Designing a nanobody against a Paenibacillus phage tail assembly chaperone

How can a binder satisfy charged and oily groups that share one surface? On this phage tail assembly chaperone from Paenibacillus, possibly just one domain of the protein, the site mixes acidic E48, D72 and E83, basic R71, aromatic Y59 and Y63, and nonpolar M52, L76 and P84. Covering the oily groups is generally favorable, but burying a charge without a partner is costly.

Target: MTKKLTVAELLKMKDSLVNRKETTKNLYVESLASEITIKELPASIIEEATGMEERSDEYALLYGVSEPNLRDASLLAAYECNEPTDIVVKLFKVGEIKAIAGELMKLSGYGIDAVKVVDKQIKN

Starting nanobody: QVQLQESGGGLVQAGGSLTLSCAVSGLILAIDAMGWFRQAPGKEREFVAAIRWLAGSTYYTDSVKGRFTISRDNAKNTVFLQMNSLKPEDTAVYYCAAIDLATLRDPRRLEDYDYWGQGTQVTVSS

Here is the predicted structure of the unmutated complex.
Amino acid sequence: MTKKLTVAELLKMKDSLVNRKETTKNLYVESLASEITIKELPASIIEEATGMEERSDEYALLYGVSEPNLRDASLLAAYECNEPTDIVVKLFKVGEIKAIAGELMKLSGYGIDAVKVVDKQIKN
Amino acid sequence: QVQLQESGGGLVQAGGSLTLSCAVSGLILAIDAMGWFRQAPGKEREFVAAIRWLAGSTYYTDSVKGRFTISRDNAKNTVFLQMNSLKPEDTAVYYCAAIDLATLRDPRRLEDYDYWGQGTQVTVSS
């Protein structure tokens, strides 16, 4: 039997919820034979990406890949980027971009298992 | 680095319009967001408007929504603040500001801005 959340429990949980650390995950990228670290995206970045006509996945990677920092000015200059999302296209294959963006969304709470309907059936 | 220079301030009658400009020079690729802030006499500097440089998303403080519009001209590396239906309460020194791309920050928070212009005076008379 799952426990129903109460106001009393939320009041107890306040400090842990307010101070919780951002969630991260390491991903192995085959074409680069290397790991990267991704992090939970701020809601504003997700909202901004959703409104973009093009490169919404690249925008998400630009902010969501925490190591290495893809927004580093020296990196952008070395790869001769005309705009910051160019770095994502130059470093990752199209399929990798989509896969990493999917992992970013899951990490940010968009996974299929984030919320489940509870079925209160009586035993037969 | 990034340098910012405001222009376009002045004296205007209530109900009038002004356009502020902010010329941006230096490492343009280093910009995450641009914003306008204002400081009235005896008050603290406050957020007015911001634009996320790449996505183009805009943010406004409630008191200017529908009257002010922030925009950018990529060709000239210039940010604009179109101010319409001006009120005496809009009288302030207006500052252009920028957030460095290398850090992830909130474009509405004054504390998150790395680069600042010198300010331009806007005076709205009754």
């Amino acid at each position: 039997m799952t426990k129903k959340l109460t106001v009393a429990e939320l009041l107890k949980m306040k400090d842990s919820l307010v101070n919780r650390k951002e969630t991260t995950k390491n991903l192995y990228v085959e074409s680069l034979a290397s790991e990267i670290t991704i992090k939970e995206l701020p809601a504003s970045i997700i909202e901004e990406a959703t409104g973009m006509e093009e490169r919404s996945d690249e925008y998400a990677l630009l902010y969501g890949v925490s190591e290495p920092n893809l927004r580093d000015a020296s990196l952008l200059a070395a790869y001769e980027c005309n705009e910051p999302t160019d770095i994502v296209v130059k470093l990752f294959k199209v399929g990798e971009i989509k896969a990493i963006a999917g992992e970013l969304m899951k990490l940010s709470g968009y996974g299929i298992d984030a919320v489940k309907v509870v079925d209160k059936q009586i035993k037969n | 680095q990034v340098q910012l220079q405001e222009s376009g301030g002045g004296l205007v009658q209530a109900g009038g319009s002004l356009t502020l400009s902010c010329a941006v020079s230096g490492l343009i690729l280093a910009i995450d967001a641009m914003g306008w802030f204002r400081q009235a006499p005896g008050k603290e500097r406050e957020f007015v408007a911001a634009i996320r440089w790449l996505a183009g998303s805009t943010y406004y403080t409630d008191s200017v929504k529908g009257r002010f519009t922030i925009s950018r001209d990529n060709a000239k590396n210039t940010v604009f603040l179109q101010m319409n239906s001006l009120k005496p309460e809009d009288t302030a020194v207006y500052y252009c500001a920028a957030i460095d791309l290398a850090t992830l920050r909130d474009p509405r928070r004054l504390e998150d801005y790395d680069y600042w212009g010198q300010g331009t005076q806007v005076t709205v008379s009754s």

Numbering is sequential along each chain, with no antibody scheme. Every structure here is computed, and each edit's effect is inferred from a model's assessment of the interface rather than measured. All edits are in the nanobody, and each mutant is compared with the template, the best design so far.

1. Problem: L29 in CDR1 touches target E83 and P84, while L101 in CDR3 touches target R71 and P84 and hydrogen-bonds to R71 through its backbone. What do L29->M and L101->M do together? Solution: The predicted effect is negative. The mutant cannot be placed reliably on the target. Flexible methionine may fit less snugly than branched leucine, but either edit could be responsible.

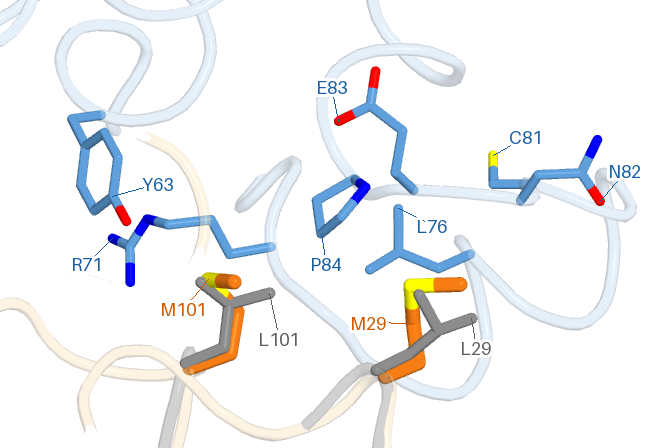
L29->M and L101->M near target R71, E83 and P84, with old side chains gray, new ones orange and target residues blue. In every panel, a dashed line is a polar contact in that particular model; the discussion ignores those that don't recur across predictions.

2. Problem: D32 in CDR1 hydrogen-bonds to target Y63, and A55 in CDR2 meets target E48, M52 and Y59. What follows from D32->Y with A55->R? Solution: The pair is predicted to be harmful. No trustworthy binding geometry emerges. Both replacements are larger, so crowding is plausible, though unproven.

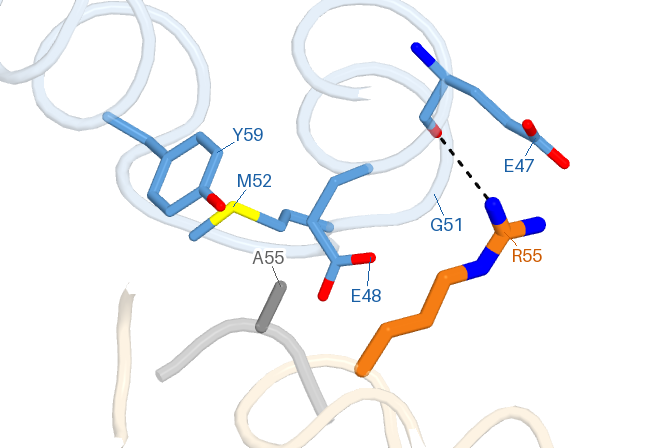
A55->R near target E48, M52 and Y59.

3. Problem: L29 rests against target E83 and P84, and L54 in CDR2 against target Y59. How do L29->I and L54->W fare? Solution: This mutant is expected to be a stronger binder and becomes the template. I29 adds target L76 and C81 to its contacts, W54 lies against E83 and P84 instead of Y59, and binder A55 loses target M52. Fuller coverage of the patch around P84 probably helps, though the credit cannot be divided.

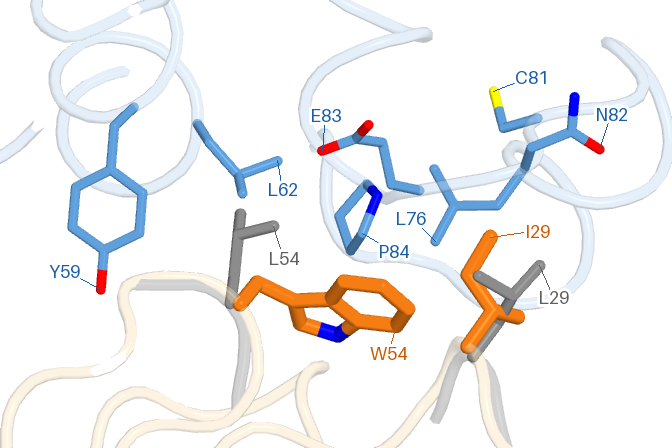
L29->I and L54->W near target Y59, L76, C81, E83 and P84.

4. Problem: The backbone of A102 in CDR3 hydrogen-bonds to target N69 and R71. What does A102->W do? Solution: It is predicted to be strongly deleterious. W102 keeps those bonds and leans on target N69 and D72, while binder D32 loses its packing against target Y63. The bulky ring may shift the loops, but these contacts hardly explain so large a drop.

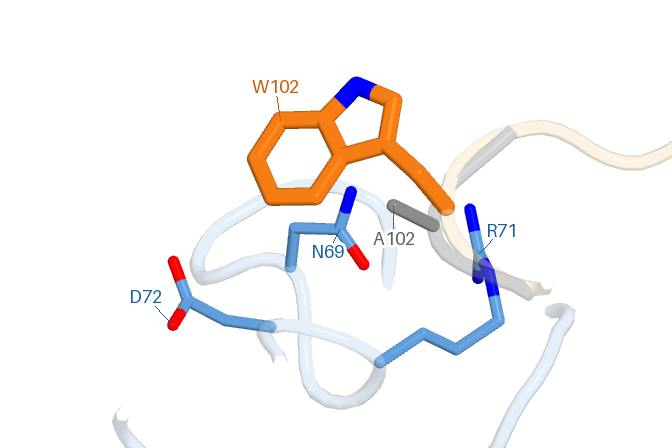
A102->W beside target N69, R71 and D72.

5. Problem: W54 covers target E83 and P84. How does W54->H compare? Solution: A weaker binder is expected. H54 retains only P84, suggesting that the smaller, more polar ring covers this patch less well.

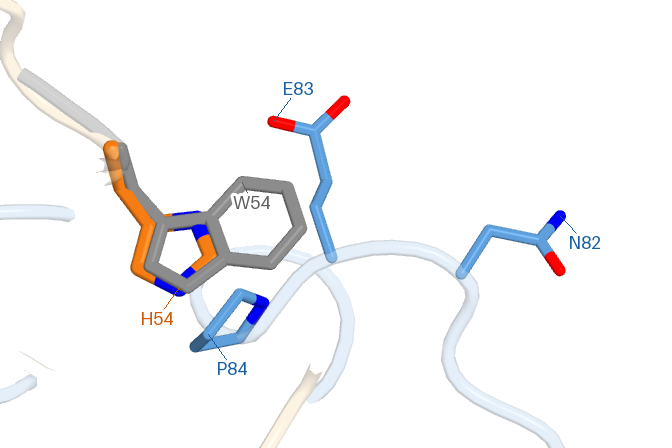
W54->H beside target E83 and P84.

6. Problem: S57 in CDR2 sits against target E48. What is the effect of S57->G? Solution: The edit is predicted to be neutral, and the template stays. G57 only grazes E48, while binder A55 regains target M52. The serine hydroxyl seems dispensable.

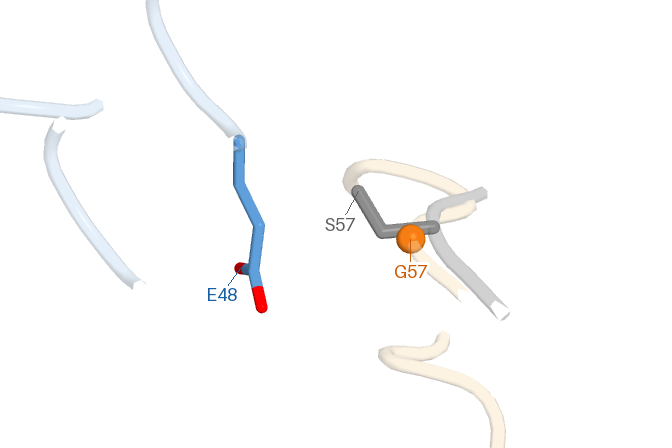
S57->G beside target E48.

7. Problem: With S57 still against target E48, what about S57->A? Solution: The predicted effect is positive, and A57 joins the template. Alanine maintains the E48 contact, and binder A55 again reaches target M52. Since glycine restored that contact too, the advantage probably lies in a methyl group that fits against E48 with no hydroxyl to bury.

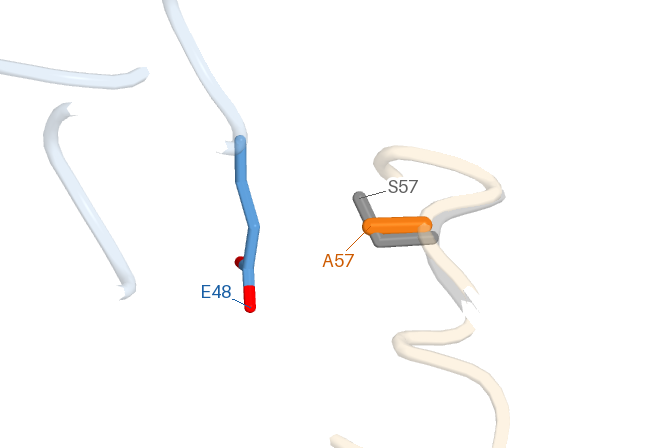
S57->A beside target E48.

8. Problem: I29 now touches target L76, C81, N82, E83 and P84, and W54 touches E83 and P84. What happens with I29->L and W54->L? Solution: The double reversion is predicted to be harmful. L29 keeps only E83 and P84, and L54 meets target Y59 and P84. New contacts from binder A55 to target E48 and binder L101 to target Y63 apparently fail to compensate. This supports the I29 and W54 pair without separating its members.

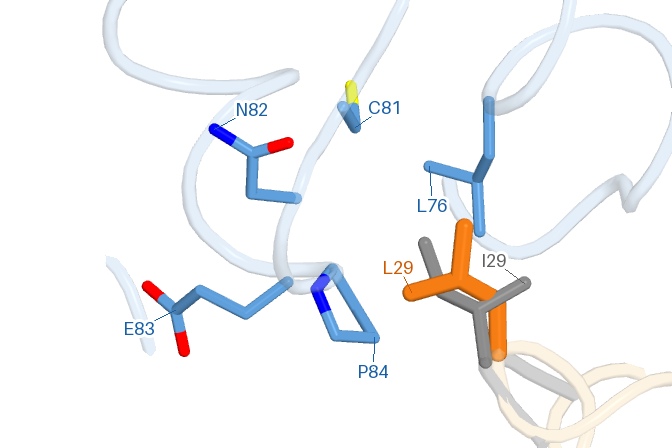
I29->L near target L76, C81, N82, E83 and P84.

9. Problem: T103 in CDR3 just brushes target R71. Does T103->V matter? Solution: It is predicted to be harmless but no help, so T103 stays. Valine is equally distant from R71, which likely makes swapping a hydroxyl for a methyl unimportant.

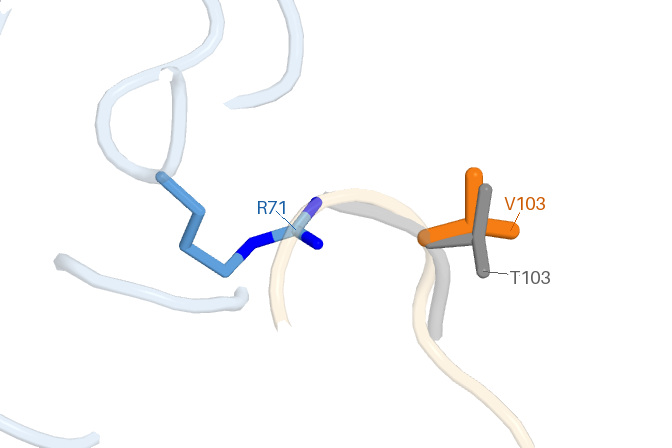
T103->V near target R71.

10. Problem: L101 nestles against target R71 and P84, with its backbone bonded to R71. What does L101->W bring? Solution: A much weaker binder is expected. The model finds no dependable arrangement for the complex. Tryptophan may be too large for the space leucine fills.

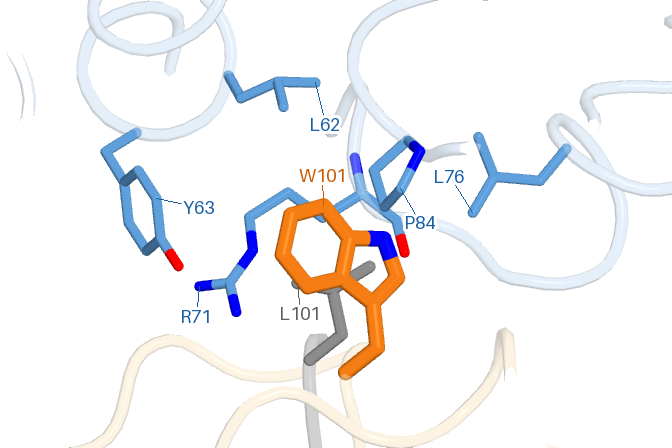
L101->W among target Y63, R71, L76 and P84.

11. Problem: A55 touches target M52 and Y59, and L101 touches target R71 and P84. What of A55->M with L101->E? Solution: The predicted effect is strongly negative, and the binder's position becomes uncertain. Glutamate could in principle pair with R71, but burying its charge near P84 may be costly. Methionine may also crowd position 55, so the cause is unresolved.

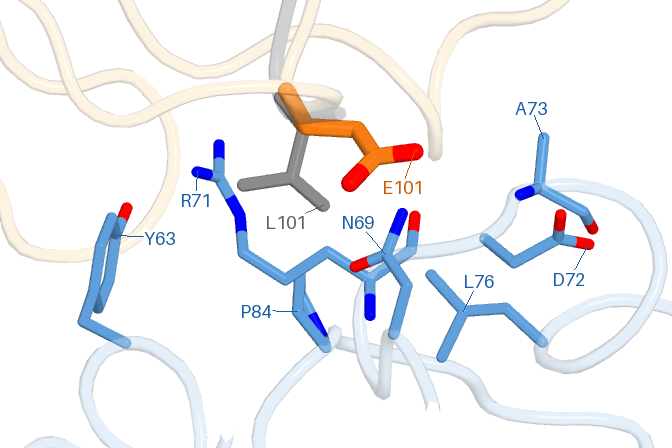
L101->E near target R71, L76 and P84.

12. Problem: A102 bonds through its backbone to target N69 and R71, and L104 in CDR3 contacts target P42, I45 and Y63. How do A102->W and L104->M behave together? Solution: The pair is predicted to be beneficial, and both enter the template. W102 keeps the backbone bonds and lies against N69 and D72, while M104 settles against target Y59, Y63 and R71. Binder D32 loses its hydrogen bond to Y63. Flexible methionine may let the loop accommodate the tryptophan that fared badly in mutant 4. However, A57 has also arrived since then, and M104 is never tested alone.

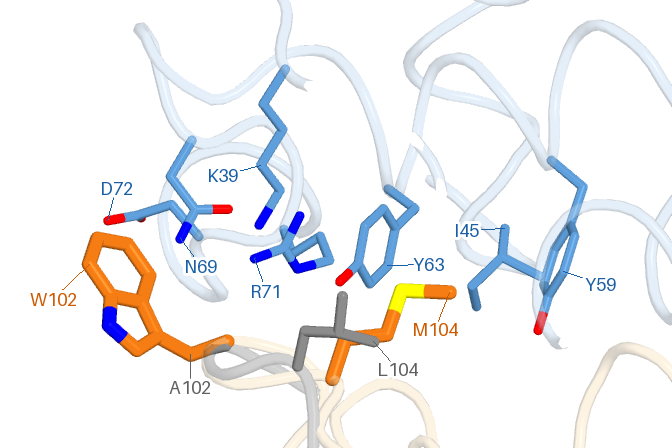
A102->W and L104->M near target Y59, Y63, N69, R71 and D72.

13. Problem: The binder's own Y59, in CDR2, lies against target E48 and hydrogen-bonds to it. What does Y59->Q do? Solution: It is predicted to be very harmful. Q59 scarcely reaches E48. Glutamine can donate hydrogen bonds, but it probably lacks the length and rigid ring that hold tyrosine's hydroxyl in place.

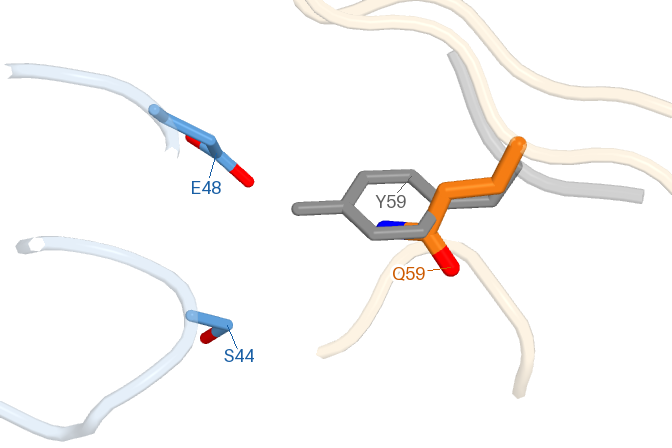
Binder Y59->Q near target S44 and E48.

14. Problem: R52 in CDR2 lies against target E48 and forms a salt bridge with it. What follows from R52->N? Solution: This mutant is expected to bind far more weakly. N52 still touches E48 and hydrogen-bonds to it and to target Y59, and binder D32 bonds to target Y63 again. Binder M104 trades target Y59 and R71 for K39. Neutral hydrogen bonds seem a poor substitute for the charge pair, and the shift at M104 may add to the cost.

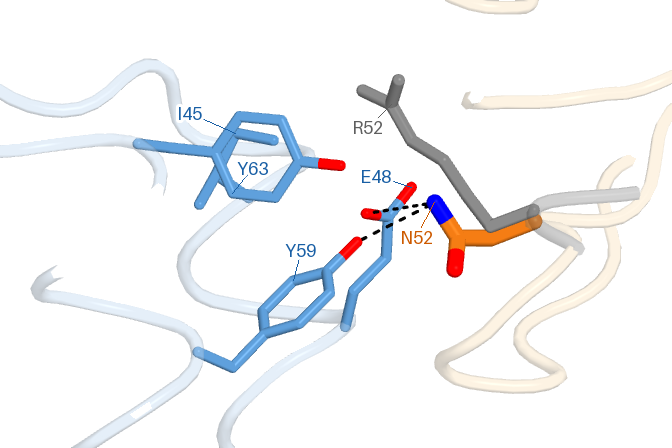
R52->N near target E48 and Y59.

15. Problem: I29 covers target L76 and C81 through P84, while W102 touches target N69 and D72 and bonds through its backbone to N69 and R71. What do I29->H and W102->Q do? Solution: They are predicted to be deleterious. H29 touches only target A73, and Q102 keeps just the backbone bond to R71. Binder M104 loses target Y59, although binder D32 regains its bond to Y63. Both polar replacements give up packing, so either may contribute.

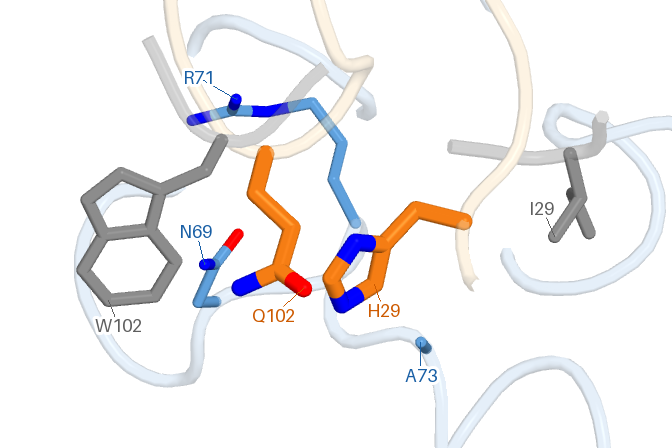
I29->H and W102->Q near target N69, R71 and A73, with the old binder laid onto the new pose.

The best design overall is mutant 12, carrying L29->I, L54->W, S57->A, A102->W and L104->M. It is expected to be a much stronger binder than the start, though its modelled interface is only moderately confident.

Final nanobody: QVQLQESGGGLVQAGGSLTLSCAVSGLIIAIDAMGWFRQAPGKEREFVAAIRWWAGATYYTDSVKGRFTISRDNAKNTVFLQMNSLKPEDTAVYYCAAIDLWTMRDPRRLEDYDYWGQGTQVTVSS

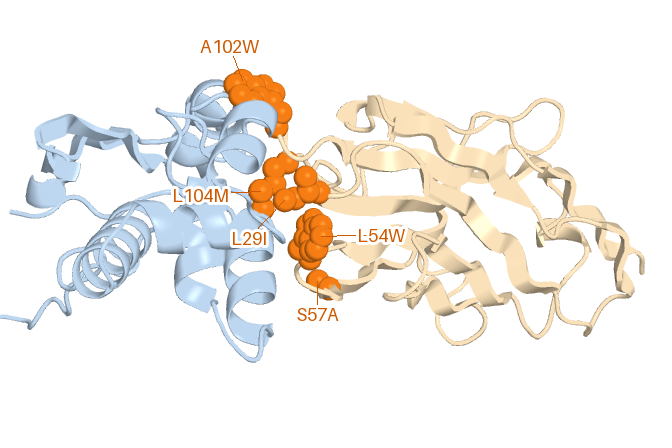
The final complex, with the target pale blue, the binder pale orange and side chains that differ from the start as orange spheres.

What does this target want from a binder? At target E48, the predictions favor a positive charge from binder R52, a hydrogen bond from binder Y59 and a small methyl group at 57. Around target P84, they favor nonpolar cover from binder I29, W54 and L101. Along target N69 and R71, they favor backbone hydrogen bonds from CDR3, with W102 helpful only in a design that also has A57 and M104, the latter against target Y59 and Y63.

The predictions argue against shorter, neutral replacements for binder R52 and Y59, a smaller polar ring at 54, and tryptophan at 101. Combined edits also cast doubt on polar residues at 29 and 102, charge at 101 and bulk at 55. Above all, they favor judging each side chain together with its neighbors.